Reading an antibody interface with a CdiI domain protein

A tryptophan on a proline-rich loop is the most distinctive residue of this site. It belongs to the target, a CdiI immunity protein domain-containing protein from Streptomycetaceae, and the binder is an antibody Fv. All structures and binding effects here come from computation rather than measurement.

Target sequence: MRGCDVPYHLRFFFEYGVDHTPLWPGPPAAPDVDSPYGSPCELERLPISPAIRAELERLCAWYQSSLDWDYPPDPSPWPAEQWELFGQQADAVLETLRHELGDGWVVMDLRKPS

Starting design: VH: QVQLQESGPGLVKPSETLSLTCTVSGFSVKFASGHWVRQAPGKGLEWLGVILPKGKTHYNTPFTSRLTISVDTSKNQFSLKLSSVTAADTAVYYCARGLQFTLDHWGQGTLVTVSS VL: EIVLTQSPDFQSVTPKEKVTITCRASQSVSSDLHWYQQKPDQSPKLLIKHASYSESGIPSRFSGSGSGTDFTLTINSLEAEDAATYYCQQSHYRNWTFGQGTKLEIK

Predicted starting complex, target first:
């Protein structure tokens, strides 16, 4: 761990229009994962397996289908069951992600409450 | 550090087009939404519209015929054009970053006066 | 359009008092209700997101509660620097709206 006393933080949440990563630099952020204009973390810069990277990317792409910008005022086109299934898969990847990153990192789950 | 800065003419003649640019740093317009909000003198906040990553826009209903929001990713800027202005469009105009459905960083605002 | 009605419009308050500001939505907005502080001659600043979650760096005396149509911003033990106008904002419907604002002044 490069920071002597404080692990690096990642924030975990999905964003419409950001279809390739749900990970955002904390504070404190690791220097190697930031870019001058990048708000989210590029997954290939993180010390995680290709399998977790692919799962995170899949979930980001799937999340994009939960909003319909062309039909206000609309609920998400996802029924409650689909939100539940998405949540379960996101929870599973977050657990595996935390395990792969280890104790040099804190992944803060900042997904929308409930 | 995330920063947003509005720029453009502070005086616009009635019936002309109000044009503003938001220059951002500390994040990329490719990865967060850009919003415009205005505040008439002594009044509350009025949301005008948004441009999402990848360029999709949505405008508040009263403005759909007059408002255009656009993005220039090469300059890390997004912009506002409001056509056919009247004195009712006199306001401080703010640009803001949208993330997780909130406006978490705001520009300092710029006053635009529509002279009649 | 979703109308957000704040109460009160204005309140003159003494330091260290508890202040409660309400926001009522014309239809349910679930928990998609956020609070902003705007000090005189400044830009708005996000305080509370998703009804009850404090933005990073916001003093702990600020808290939010509510869901559906009735929401509350609470300032426990008001400080002089809290003199500002407070706005609620909903993001549940695609046409985002703000409440009319609540102005707090220090006696």

Binder residues are marked VH or VL and numbered sequentially along each chain; unmarked residues are the target's. Each mutant is made from and compared with the reference, the best design so far.

Does VH His58Phe weaken or strengthen binding to the target? The histidine, in CDR-H2, makes no steady target contact.

Prediction: Strengthens, and this mutant becomes the reference. The phenylalanine rests against Pro72 and Pro73, and VH Lys56 also reaches Pro72. A less polar side chain probably suits this proline-rich neighbourhood.

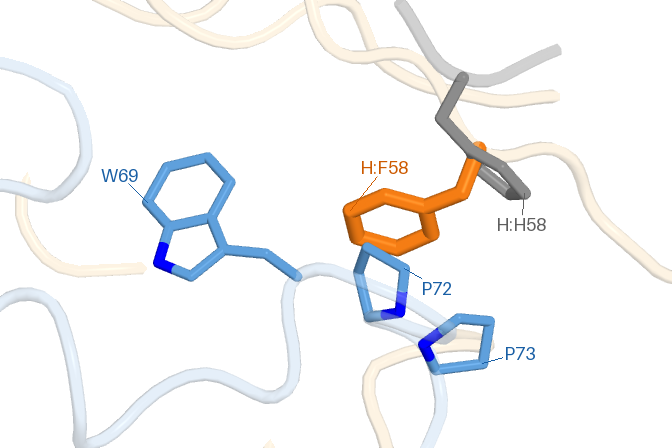
VH His58Phe near Trp69, Pro72 and Pro73, with the old side chain gray, the new one orange and target residues blue. Here and below, any dashes link polar atoms that lie close in one sampled model; some don't hold up in repeat predictions, and the text doesn't count them.

Identify the impact of VH Ala32Tyr + VH Leu99Ile on binding strength. The CDR-H1 alanine has no lasting target contact, while the CDR-H3 leucine touches Phe13 and Glu15.

Prediction: Binding strength increases, and both edits enter the reference. Both new side chains meet Trp24, and the isoleucine retains the leucine's partners. Covering the tryptophan's nonpolar surface may explain the gain, though neither edit can be credited alone.

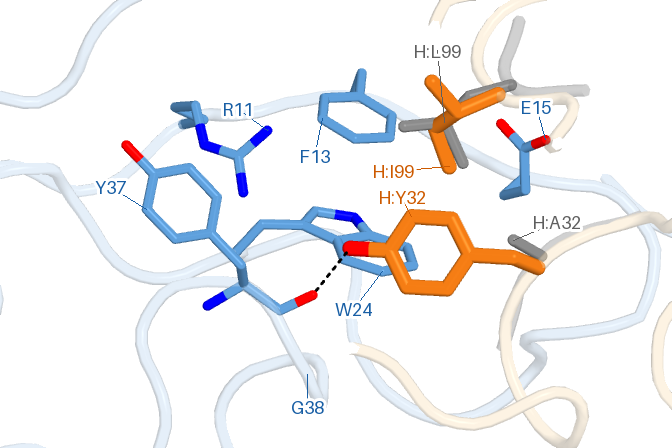
VH Ala32Tyr + VH Leu99Ile with Phe13, Glu15 and Trp24.

Make a call on VH Lys56Ser + VL Arg94Tyr: keep, cut, or indifferent? The CDR-H2 lysine lies against Trp69 and Pro72 and hydrogen-bonds to the Trp69 backbone. The CDR-L3 arginine touches Leu67 and Pro72 and hydrogen-bonds to Tyr16.

Prediction: Indifferent; binding is flat, and the reference stands. The serine touches Trp69, and the tyrosine meets Pro72 and Pro73. The lost hydrogen bonds may be worth little, or the new packing may offset them.

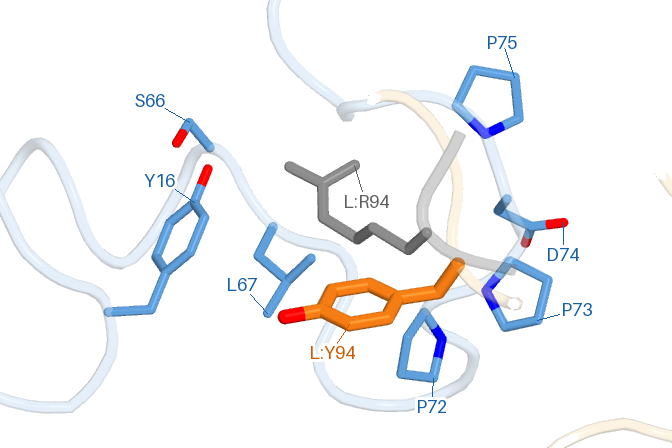
VL Arg94Tyr with Tyr16, Leu67, Pro72 and Pro73.

Does VH Gly98Arg weaken or strengthen binding? This CDR-H3 glycine has no steady partner on the target.

Prediction: Weakens greatly, so the glycine stays. The arginine finds no partner either, while VH Ile99 loses Glu15 and Trp24, and VL Arg94 loses its bond to Tyr16. A bulky side chain probably distorts the loop.

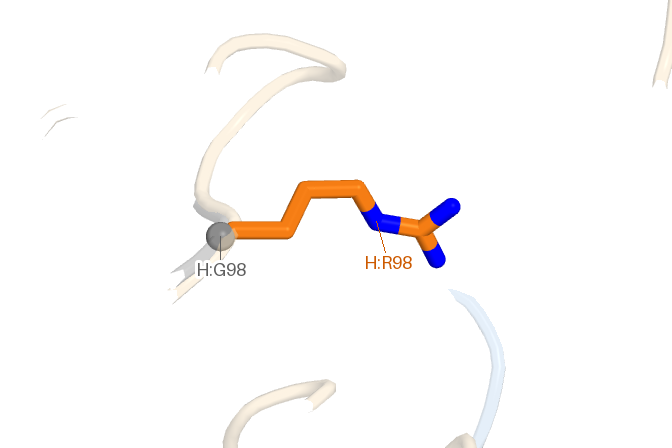
VH Gly98Arg, with no target residue close enough to be drawn.

What is the impact of VH Phe31Met on binding strength? The CDR-H1 phenylalanine sits against Trp24, Ser39 and Pro40.

Prediction: Binding strength decreases, and the edit is dropped. Methionine keeps Pro40 but trades the other partners for Val18 and His20. A flexible chain may fill this patch less well than a flat aromatic ring.

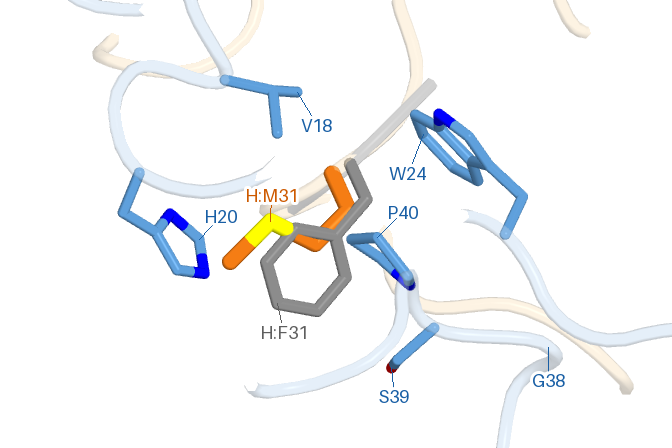
VH Phe31Met with Val18, His20, Trp24, Ser39 and Pro40.

Keep, cut, or indifferent for VH Pro53Met? The CDR-H2 proline nestles against Gly17 and Val18.

Prediction: Cut; binding worsens sharply. Methionine touches the same residues, so the contacts do not explain the loss. Proline's compact, rigid ring may hold the loop in a shape that fits.

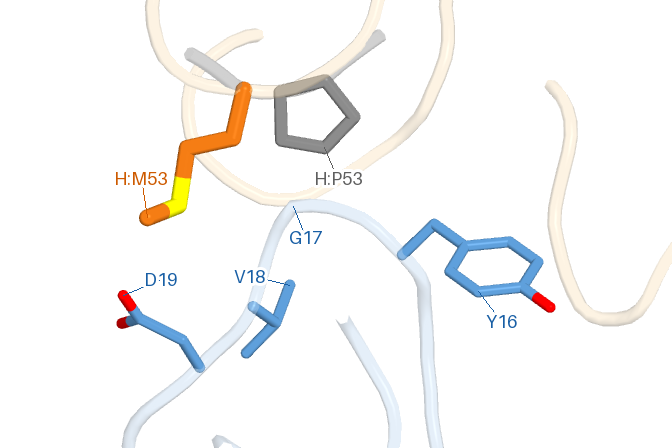
VH Pro53Met with Gly17 and Val18.

Does VH Phe31Gln + VH Gln100Lys weaken or strengthen binding? The phenylalanine contacts Trp24, Ser39 and Pro40. The CDR-H3 glutamine touches Phe13, hydrogen-bonds through its backbone to Glu15, and bonds to the Leu110 backbone.

Prediction: Weakens greatly, and neither edit is kept. VH Gln31 hydrogen-bonds to Ser39 but loses Trp24, while VH Lys100 retains the old contacts and adds packing against Leu110. Elsewhere, contacts with Gly17, Pro73 and Tyr16 drop away. Losing the ring, adding the charge, or both could be responsible.

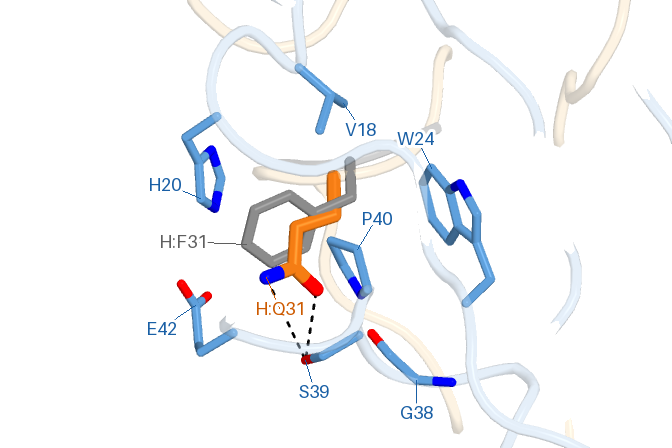
VH Phe31Gln with Trp24, Ser39 and Pro40.

Identify the impact of VH Lys56His on binding strength. The lysine spans Trp69 and Pro72 and bonds to the Trp69 backbone.

Prediction: Binding strength is essentially unaffected, and the reference stays. Histidine keeps only the packing against Trp69, suggesting that the lysine's hydrogen bond contributes little.

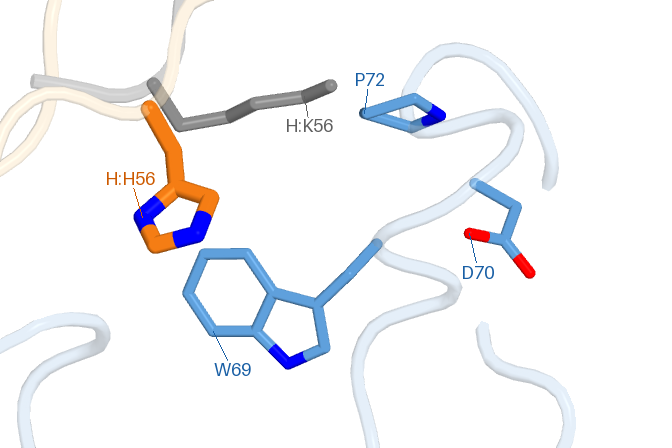
VH Lys56His with Trp69, Asp70 and Pro72.

What is the call on VH Phe27Tyr: keep, cut, or indifferent? This CDR-H1 phenylalanine only grazes Tyr37 and Gly38.

Prediction: Indifferent; binding is flat, and the edit is left out. Tyrosine makes no steady target contact, so the position is probably too peripheral for an added hydroxyl to matter.

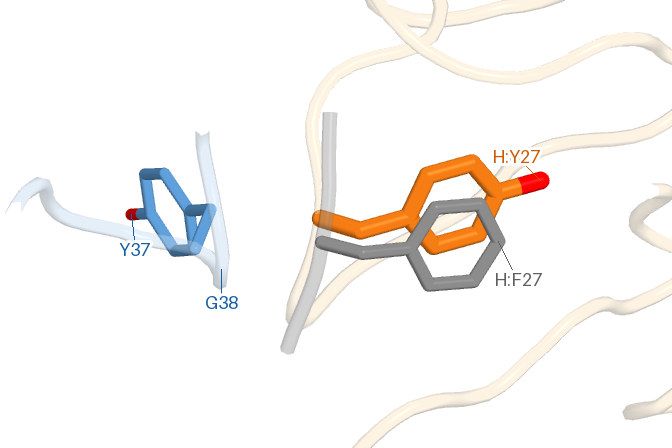
VH Phe27Tyr with Tyr37 and Gly38.

Does VH Tyr32Phe + VL Asp32Asn weaken or strengthen binding? The tyrosine leans on Trp24, and the CDR-L1 aspartate forms a salt bridge with Lys112.

Prediction: Neither; it is steady, and the reference holds. Phenylalanine still meets Trp24, while asparagine gives up the salt bridge. The hydroxyl and the charge pair both look dispensable, although shifts in nearby packing could mask a cost.

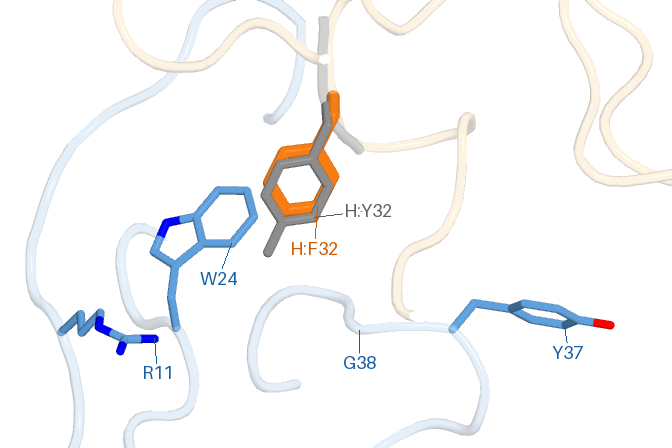
VH Tyr32Phe with Trp24, Tyr37 and Gly38.

How does VH Phe31Trp affect binding strength? The existing ring touches Trp24, Ser39 and Pro40.

Prediction: Binding strength is about the same, so phenylalanine stays. Tryptophan covers Val18, His20, Ser39 and Pro40. Like methionine it loses Trp24, yet it fares better, suggesting that an aromatic ring matters more than that particular contact.

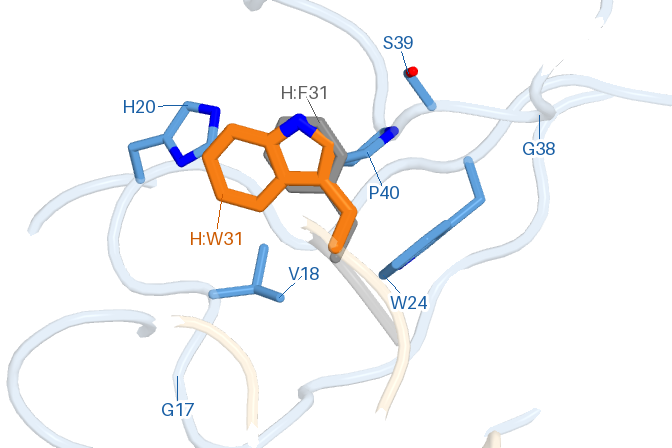
VH Phe31Trp with Val18, His20, Trp24, Ser39 and Pro40.

Make a call on VH Gln100Glu: keep, cut, or indifferent? The glutamine rests on Phe13 and hydrogen-bonds with Glu15 and the Leu110 backbone.

Prediction: Cut; binding becomes far worse. Glutamate keeps Phe13 and the backbone bond to Glu15 but loses the bond to Leu110. The likely reason is that a carboxylate cannot donate a hydrogen bond as the amide can, and its charge may also repel Glu15.

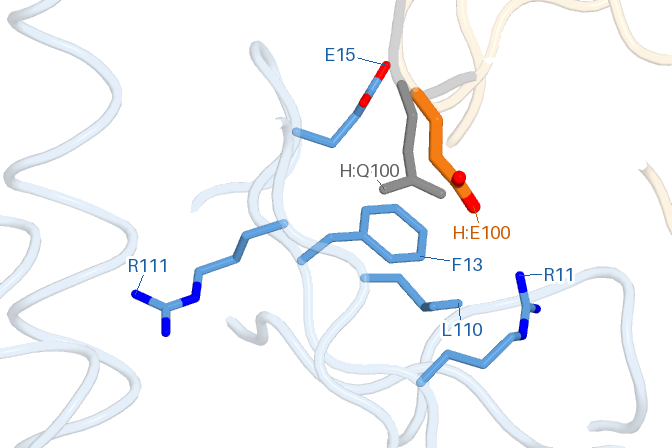
VH Gln100Glu with Phe13, Glu15 and Leu110.

Does VH Phe58Met weaken or strengthen binding? The phenylalanine lies against Pro72 and Pro73.

Prediction: Neither; it is steady, and phenylalanine is retained. Methionine has no lasting target contact, so the contacts do not explain the tie. The earlier gain may owe more to replacing polar histidine than to touching the prolines.

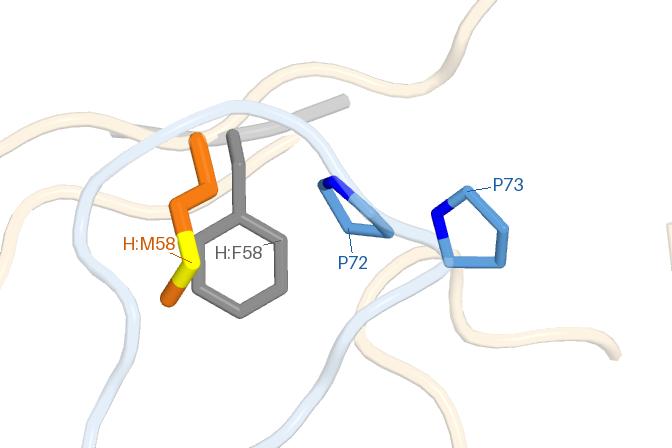
VH Phe58Met with Pro72 and Pro73.

Identify the impact of VH Pro53Ile on binding strength. The proline's partners are Gly17 and Val18.

Prediction: Binding strength decreases steeply, and proline stays. Isoleucine reaches only Gly17, VH Leu52 and VH Lys56 lose their packing against Trp69, and VH Phe58 loses Pro72. As with methionine, hydrophobicity seems unable to replace proline's shape.

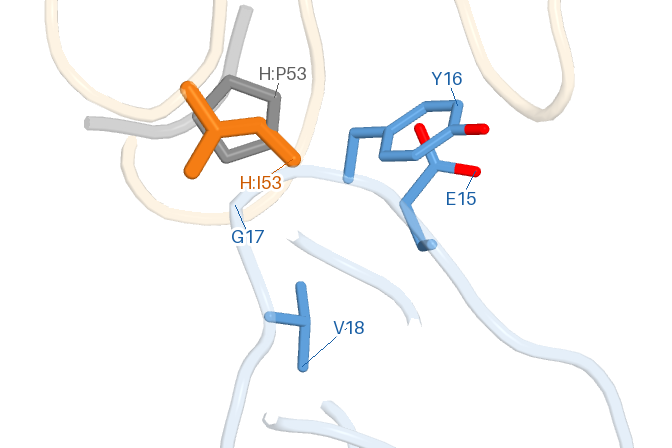
VH Pro53Ile with Tyr16, Gly17 and Val18.

Keep, cut, or indifferent for VH Gly26Tyr? This CDR-H1 glycine just brushes Tyr37 and Gly38.

Prediction: Indifferent; binding is flat, and the reference is unchanged. The tyrosine only skims Pro36 and Tyr37, probably burying too little surface to help.

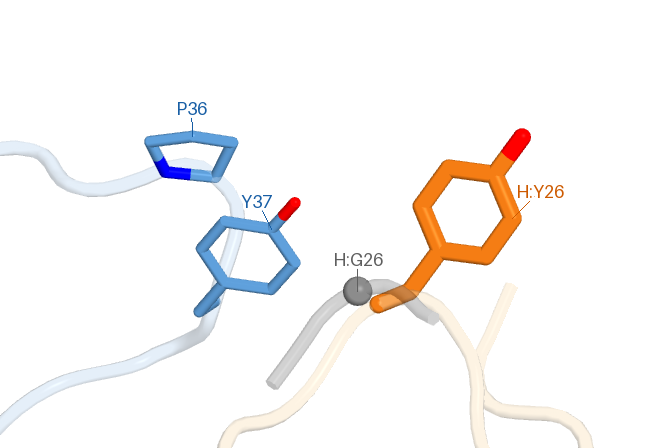
VH Gly26Tyr with Pro36 and Tyr37.

Does VH Ile99Tyr weaken or strengthen binding? The isoleucine fits among Phe13, Glu15 and Trp24.

Prediction: Weakens greatly, and the edit is dropped. The mutant cannot be placed reliably on the target, so its contacts are unknown. Tyrosine may simply be too large for this space.

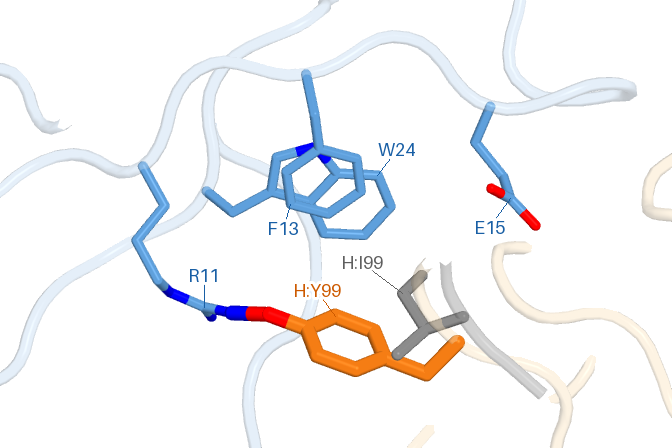
VH Ile99Tyr with Phe13, Glu15 and Trp24.

What is the impact of VL Asn95Leu on binding strength? The CDR-L3 asparagine has no steady hold on the target.

Prediction: Binding strength increases, and this mutant becomes the reference. Leucine settles against Pro73 and VH Lys56 gains a hydrogen bond to the Asp70 backbone, although VH Phe31 loses Trp24. A nonpolar side chain probably suits the proline ring better than an amide does.

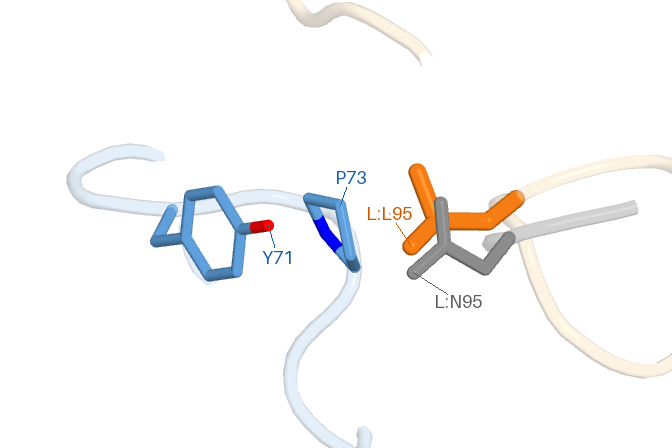
VL Asn95Leu with Tyr71 and Pro73.

The best design overall carries VH His58Phe + VH Ala32Tyr + VH Leu99Ile + VL Asn95Leu. It is predicted to bind far better than the start, and its interface is modelled with confidence.

Final design: VH: QVQLQESGPGLVKPSETLSLTCTVSGFSVKFYSGHWVRQAPGKGLEWLGVILPKGKTFYNTPFTSRLTISVDTSKNQFSLKLSSVTAADTAVYYCARGIQFTLDHWGQGTLVTVSS VL: EIVLTQSPDFQSVTPKEKVTITCRASQSVSSDLHWYQQKPDQSPKLLIKHASYSESGIPSRFSGSGSGTDFTLTINSLEAEDAATYYCQQSHYRLWTFGQGTKLEIK

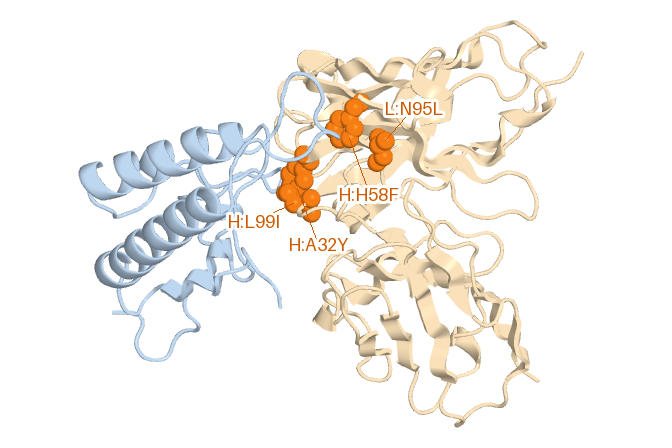
The whole final complex, with the target pale blue, the binder pale orange and side chains that differ from the start as orange spheres.

Against this target, the predictions favor a closely fitted CDR-H3. That means glycine at VH 98, a branched aliphatic side chain such as isoleucine at VH 99 against Phe13 and Trp24, and a hydrogen-bond donor such as glutamine at VH 100 for the Leu110 backbone. They also favor aromatic rings at VH 31, by Ser39 and Pro40, and probably at VH 32, by Trp24. Proline is preferred at VH 53 against Gly17 and Val18, as are nonpolar side chains at VH 58 and VL 95 near Pro72 and Pro73.

The edits tried at VH 26, 27 and 56 and at VL 32 and 94 make little predicted difference, though those VL edits appear only in pairs. The predictions argue against arginine at VH 98, tyrosine at VH 99, a negative charge at VH 100, and giving up either the ring at VH 31 or the proline at VH 53.